# Refining a minibinder against a Brochothrix DUF1093 protein

The target is a DUF1093 domain-containing protein from Brochothrix.

Target sequence: MKYFLGVLILAVLLFGGYNWYMGQTNDYYVKITNEGKKVVTKADNETYTSYAYELNGYDEDGTKKVMAFNGNLERPLKLNHYLKVSEFKHKSGVKTYEEVQFKDIPDKAKAPLK

Starting binder sequence: SKKEKYKRILINYVKKVRAGELSVKAFMEAIFAIDLPSPELDALRAEMAATGDESYLNYFINEILKLIEKAD

Computed backbone of the complex, before any changes:
Amino acid sequence: MKYFLGVLILAVLLFGGYNWYMGQTNDYYVKITNEGKKVVTKADNETYTSYAYELNGYDEDGTKKVMAFNGNLERPLKLNHYLKVSEFKHKSGVKTYEEVQFKDIPDKAKAPLK
Amino acid sequence: SKKEKYKRILINYVKKVRAGELSVKAFMEAIFAIDLPSPELDALRAEMAATGDESYLNYFINEILKLIEKAD
């Protein structure tokens, strides 16, 4: 009986550790240089329009990676604005993105994004 | 069809959460409550339950849109 509680505690710690591990990202900074490619998703008589992007991204060390992601807005992202795009380390895909000011971009990523 | 109706419901929730008309928490609760027997949706629900974090919103939207397009 006393070992049952120890097993439960271990299971919670392993679950929490797994979720932390799977949630880790590499962050890349991009400049919105085009209006994206229009994507239309349909179901029955309903539609959702979104805009897909392929943009040069640079991490805090200035390492380049082409970033592919969807803004998931029914309008294009604003031209000449900057984003931090967070890509999963341990699964495929982009976790999230957020707008950033140029001044807050790491120095090594600034020059290629000007 | 019944599947097209559920896909339409999913699209409407995505629209509402991106328009700010629905909180991320309420969006996830709504997706979790849909009575649709779909292994793909059940897998997504399990992932949502495990993470439950606002930072995953764009990822969950992408997965929902893939589910809608894949099921055609």

None of these binders has been made or tested; all structures and binding effects are computed predictions.

## Helices 2 to 4 and the target's Lys91 region

The first variant changes binder Ile31 to Leu, at a helix 2 position with no steady target contact. Should the binder carry this edit, its predicted affinity will match that of the reference, the best design so far, which for now remains the starting sequence. Leu31 makes no steady contact either, so the target probably cannot distinguish these similar side chains.

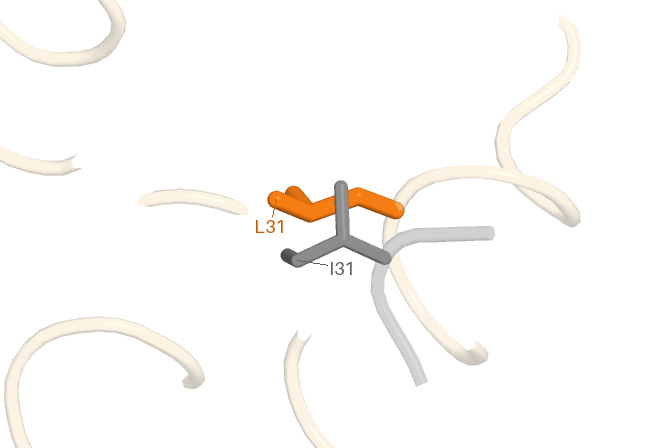
Ile31 to Leu, with the old side chain gray and the new one orange; target residues, blue in close-ups, are too distant to appear here. Throughout, dashed lines are the polar contacts of just the one model drawn; the text counts only contacts that most of the models share.

Tyr59 to Gln alters a helix 4 residue that rests against target Phe88 and Lys95, hydrogen-bonds to Lys91 and pairs its backbone with that of Lys95. Applied to this binder, the edit yields far looser predicted binding. The variant cannot be placed reliably on the target. Glutamine can still form hydrogen bonds, so the missing ring is a likely cause.

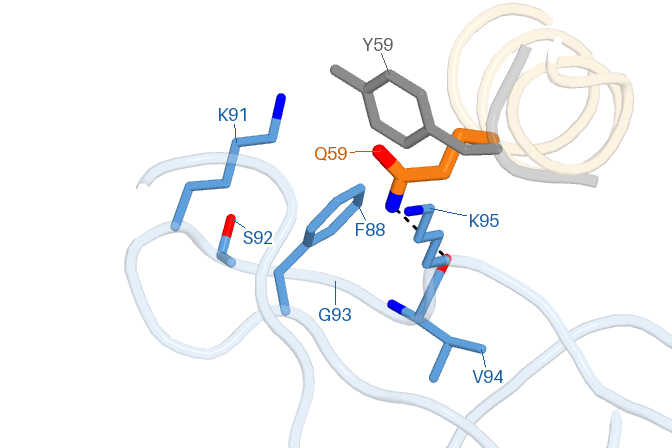
Tyr59 to Gln, beside target Phe88, Lys91 and Lys95.

The next variant combines Tyr56 to Gln with Asn62 to His. Binder Tyr56 also lies against target Phe88 and Lys95, while Asn62 hydrogen-bonds to target Asn72. Following these edits, the binder is predicted to bind far less tightly. No dependable arrangement emerges, and lost aromatic packing, a disturbed hydrogen bond or both could be responsible.

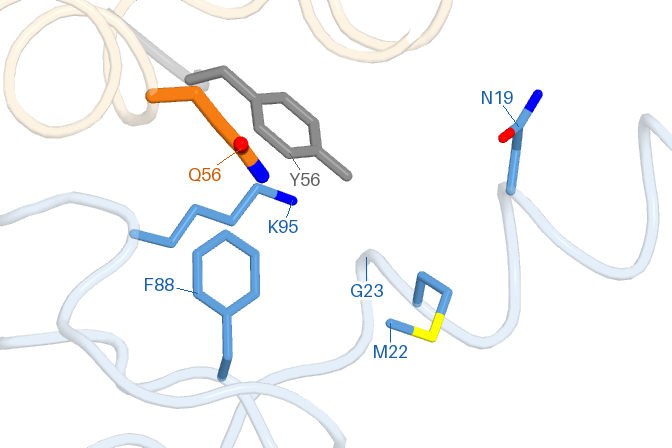
Tyr56 to Gln, overlaid on the reference pose near target Met22, Phe88 and Lys95.

Glu47 to Arg reverses the charge of a helix 3 residue that forms a salt bridge with target Lys91. Carrying it, the binder is expected to attach about as firmly as the reference. Arg47 finds no steady partner, which suggests that the bridge contributes little, as is common for charge pairs exposed to water.

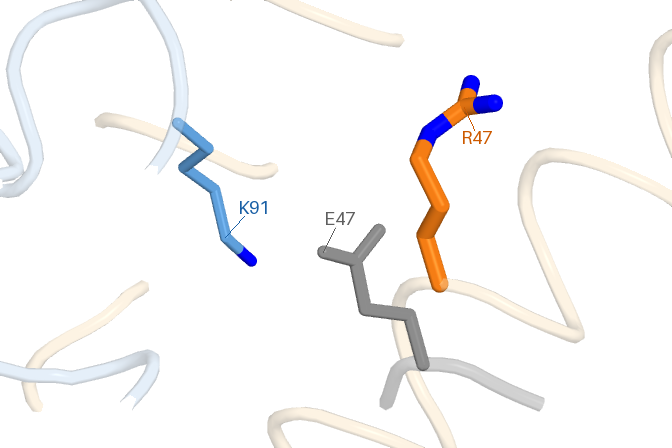
Glu47 to Arg, beside target Lys91.

## Helices 1 and 4 along the target's strands and loops

Glu4 to Lys and Arg18 to Glu reverse two charges on helix 1. Both original residues hydrogen-bond to the target's backbone, Glu4 at Asp44 and Arg18 at Gly71 and Asn72. Given these edits, the variant is expected to roughly equal the reference.

Lys4 only grazes target Asp44, and Glu18 leans on target Leu73, near the like charge of Glu74. Binder Lys7 leaves target Ala43, while binder Asn58 gains a hydrogen bond to the backbone of target Asn70. Gains may offset losses.

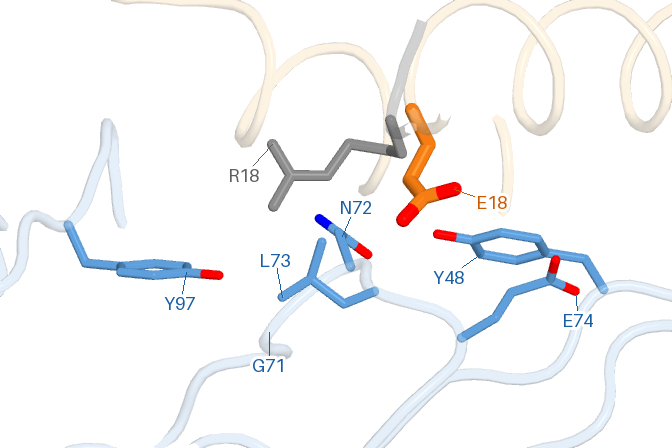
Arg18 to Glu, near target Gly71, Asn72, Leu73 and Glu74.

Glu4 to Trp and Tyr59 to Glu revisit the residues facing target Asp44 and the Phe88–Lys95 patch, respectively. Modeling suggests that the pair loosens binding greatly, leaving no trustworthy complex. Neither edit is isolated, but the earlier glutamine result points toward loss of the Tyr59 ring, even with target lysines nearby to attract a glutamate.

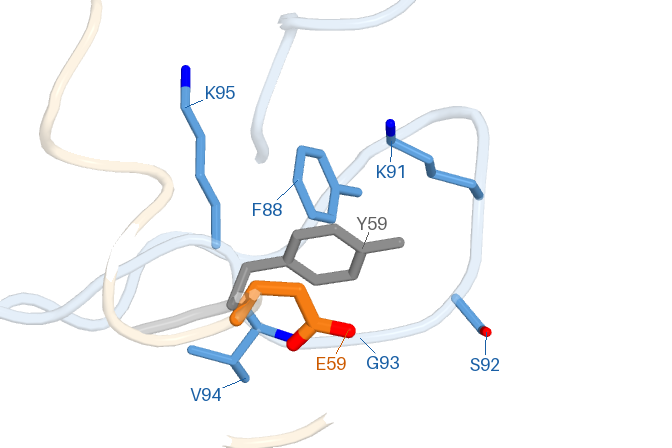
Tyr59 to Glu, among target Phe88, Lys91 and Lys95.

Ile11 to Tyr enlarges a helix 1 side chain nestled against target Thr41, Lys42, Ala43 and Glu46. Should the binder carry this edit, its predicted affinity will fall. Its placement becomes uncertain, perhaps because the ring is too bulky to fit against this strand.

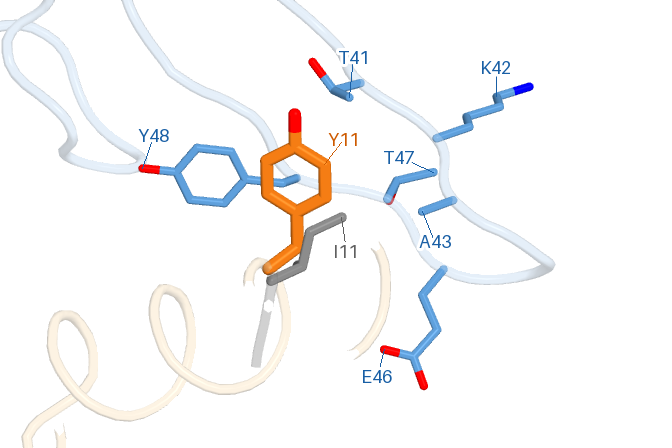
Ile11 to Tyr, facing target Thr41, Lys42, Ala43 and Glu46.

Glu69 to Lys changes a helix 4 residue that touches and hydrogen-bonds to target Thr41. The edit yields a binder predicted to be about equivalent to the reference. Lys69 has no lasting contact, so the original bond appears dispensable.

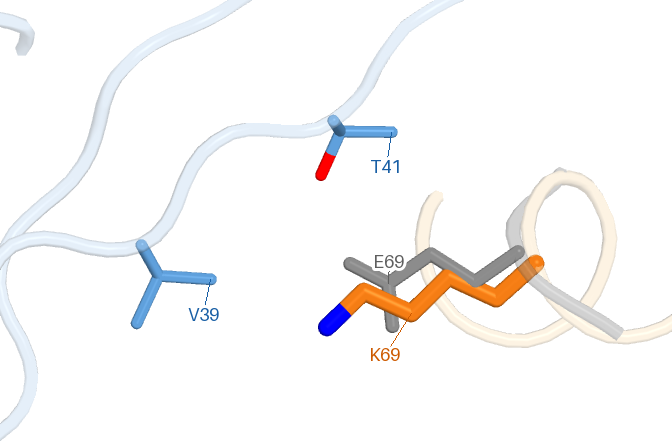
Glu69 to Lys, near target Val39 and Thr41.

Ser55 to Lys and Leu65 to Lys both lie on helix 4. Ser55 just brushes target Lys95 and Thr96, whereas Leu65 sits against target Thr41 and Tyr48. Following these edits, the binder is expected to bind much less tightly. No reliable pose is available to explain why. A charge at position 65 may spoil nonpolar packing, or Lys55 may repel target Lys95.

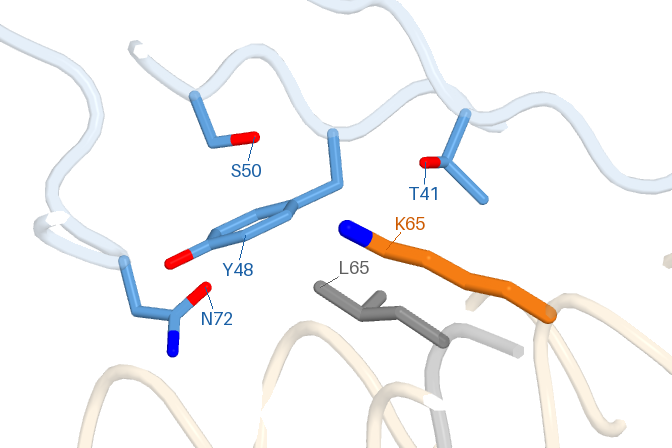
Leu65 to Lys, overlaid on the reference pose near target Thr41 and Tyr48.

Tyr56 to Phe removes a hydroxyl beside target Phe88 and Lys95, and the accompanying Glu69 to Tyr replaces a partner of target Thr41. Carrying both, the binder is predicted to attach less firmly.

Phe56 keeps the ring's contacts, and Tyr69 makes no steady ones. Binder Ala50 loses its backbone hydrogen bond to target Asn19, while binder Asn58 and Leu65 lose packing against target Tyr97 and Thr41, respectively. These scattered losses suggest a shift in seating, which either edit could cause.

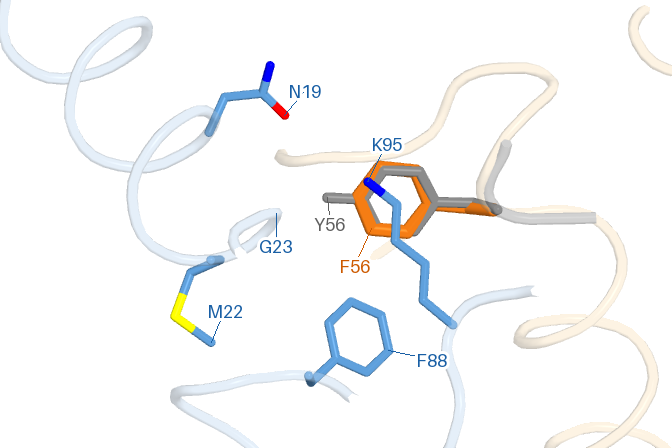
Tyr56 to Phe, beside target Asn19, Phe88 and Lys95.

## Helix 4 near target Asn72 and Tyr48

Ile61 to Asn puts a polar group where the binder rests against target Asn72. Given this edit, the variant is expected to bind about as well as the reference. Asn61 has no steady contact, binder Glu69 loses its hydrogen bond to target Thr41, and binder Glu4 nears the like-charged target Asp44. Binder Arg18 now lies against target Asn72, possibly compensating.

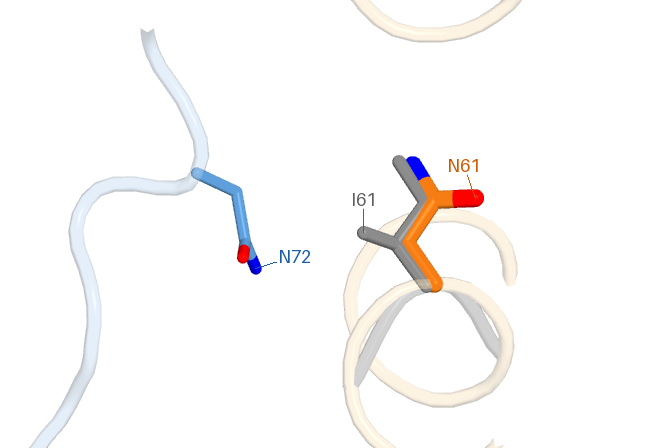
Ile61 to Asn, beside target Asn72.

Asn58 to Gln and Asn62 to Glu lengthen two binder residues that hydrogen-bond to target Asn72; Asn58 also touches target Tyr97. The modeled complex suggests essentially unchanged binding, so the starting design remains the reference. Both bonds survive, and Gln58 adds one to the backbone of target Asn70 while touching Asn72, Lys95, Thr96 and Tyr97. The cost of ordering longer side chains may cancel the extra contacts.

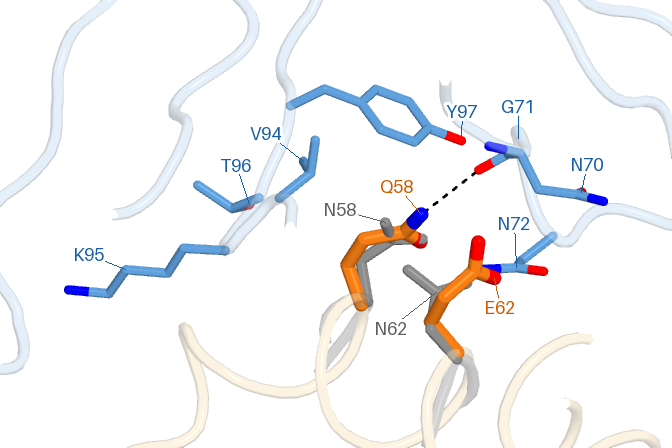
Asn58 to Gln and Asn62 to Glu, near target Asn70, Asn72 and Tyr97.

Leu65 to Phe makes the binder residue against target Thr41 and Tyr48 aromatic. Should the binder carry this edit, its predicted affinity will rise, and this variant becomes the reference. Phe65 keeps the same partners, although binder Glu69 loses its hydrogen bond to Thr41. The broader ring plausibly covers this surface more fully.

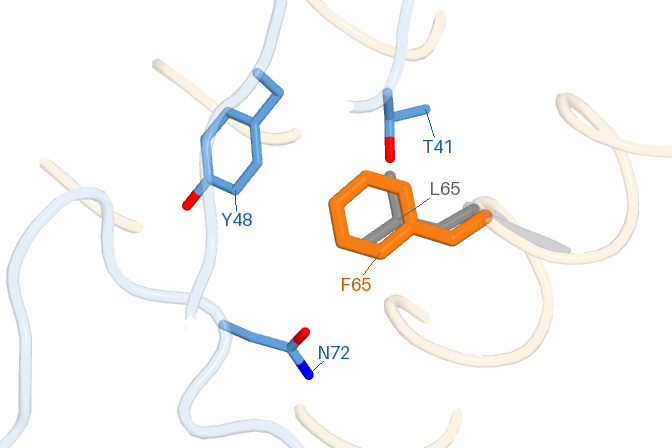
Leu65 to Phe, with target Thr41, Tyr48 and Asn72.

## Helix 1 around the target's Asp44 loop

With Phe65 retained, the next variant adds Arg8 to Lys and Ile11 to Val. Binder Arg8 lies against target Asp44 and Glu46, forming a salt bridge with Asp44, while Ile11 touches target Thr41 through Ala43 and Glu46. Applied together, the edits yield looser predicted binding.

Lys8 keeps the packing but trades the bridge for a hydrogen bond to target Asn45. Val11 no longer reaches target Thr41 or Lys42. Either loss could matter.

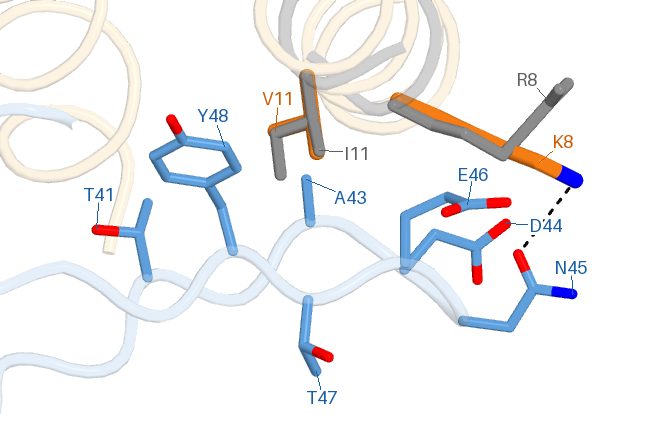
Ile11 to Val and Arg8 to Lys, near target Thr41, Asp44, Asn45 and Glu46.

Arg8 to Lys is next paired with Arg18 to Lys. In the reference, Arg8 bridges to target Asp44, and Arg18 bonds to the backbone of target Gly71 and Asn72 and touches Leu73. Following these edits, the binder is predicted to bind less tightly.

Lys8 keeps the salt bridge this time, while Lys18 merely rests against target Asn72. Since position 18 tolerates glutamate in an earlier pair, suspicion falls on losing the broad guanidinium group of Arg8, though no variant isolates that edit.

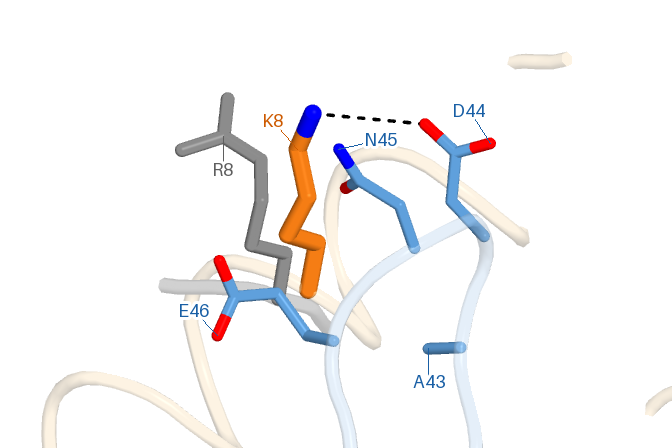
Arg8 to Lys, beside target Asp44 and Glu46.

Ile11 to Val and Val14 to Gly shrink two binder side chains, the first lying against target Thr41 through Ala43 and Glu46, the second against target Tyr48. Carrying both, the binder is expected to attach more firmly, and this variant becomes the reference.

Val11 touches target Ala43, Glu46 and Thr47, and Gly14 only skims target Tyr48 and Glu74. Binder Lys7 and Leu10 now reach target Thr41, and binder Glu4 nears the like-charged target Asp44. Binder Arg8 and Asn12 leave target Glu46, and binder Lys15 loses its bond to the backbone of target Thr47. Smaller side chains may let helix 1 settle differently. Val11 also appears in a weaker variant and Gly14 is never tried alone, so the credit belongs to the pair.

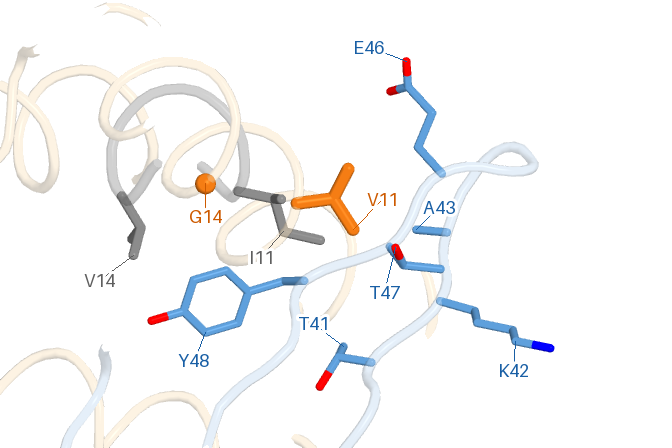
Ile11 to Val and Val14 to Gly, facing target Ala43, Glu46, Thr47 and Tyr48.

Arg8 to Leu and Ala50 to Ile replace the binder's salt-bridge partner for target Asp44 and a small helix 3 residue against target Phe15. Given these edits, the variant is expected to fall far short of the reference. It has no convincing placement, which could reflect the lost charge, crowding at Phe15 or both.

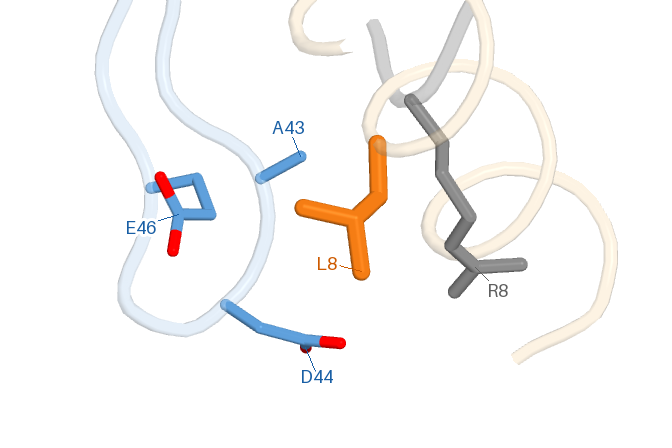
Arg8 to Leu, near target Ala43, Asp44 and Glu46.

## The whole interface

The best design carries Ile11 to Val, Val14 to Gly and Leu65 to Phe. Its interface is modeled with confidence, and it is predicted to bind far better than the starting design.

Final binder sequence: SKKEKYKRILVNYGKKVRAGELSVKAFMEAIFAIDLPSPELDALRAEMAATGDESYLNYFINEIFKLIEKAD

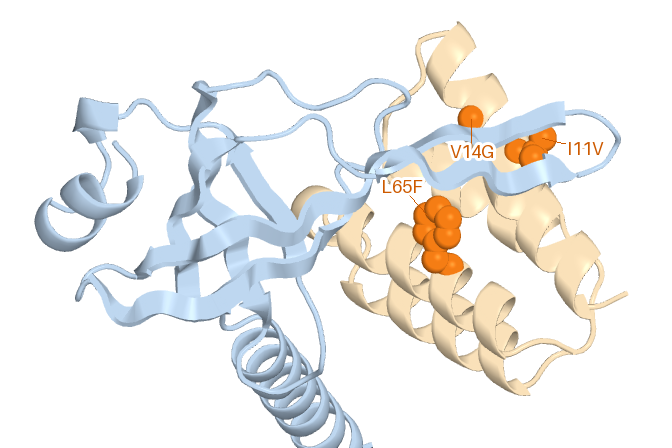
The final complex, with the target pale blue, the binder pale orange and the side chains that differ from the start as orange spheres.

The predictions favor aromatic side chains on binder helix 4: Tyr59, and probably Tyr56, against target Phe88 and Lys95, and Phe65 against target Tyr48. Binder positions 58 and 62 accept longer polar residues that keep their hydrogen bonds to target Asn72. On helix 1, the predictions favor the small pair Val11 and Gly14 and, less certainly, Arg8 facing target Asp44.

The substitutions tried singly at binder positions 31, 47, 61 and 69 make little predicted difference. The clearest things to avoid are removing the ring at position 59 and adding one at 11. Lysine at 65, a bulkier residue at 50 and replacement of Arg8 also look unfavorable, though that evidence comes only from paired edits.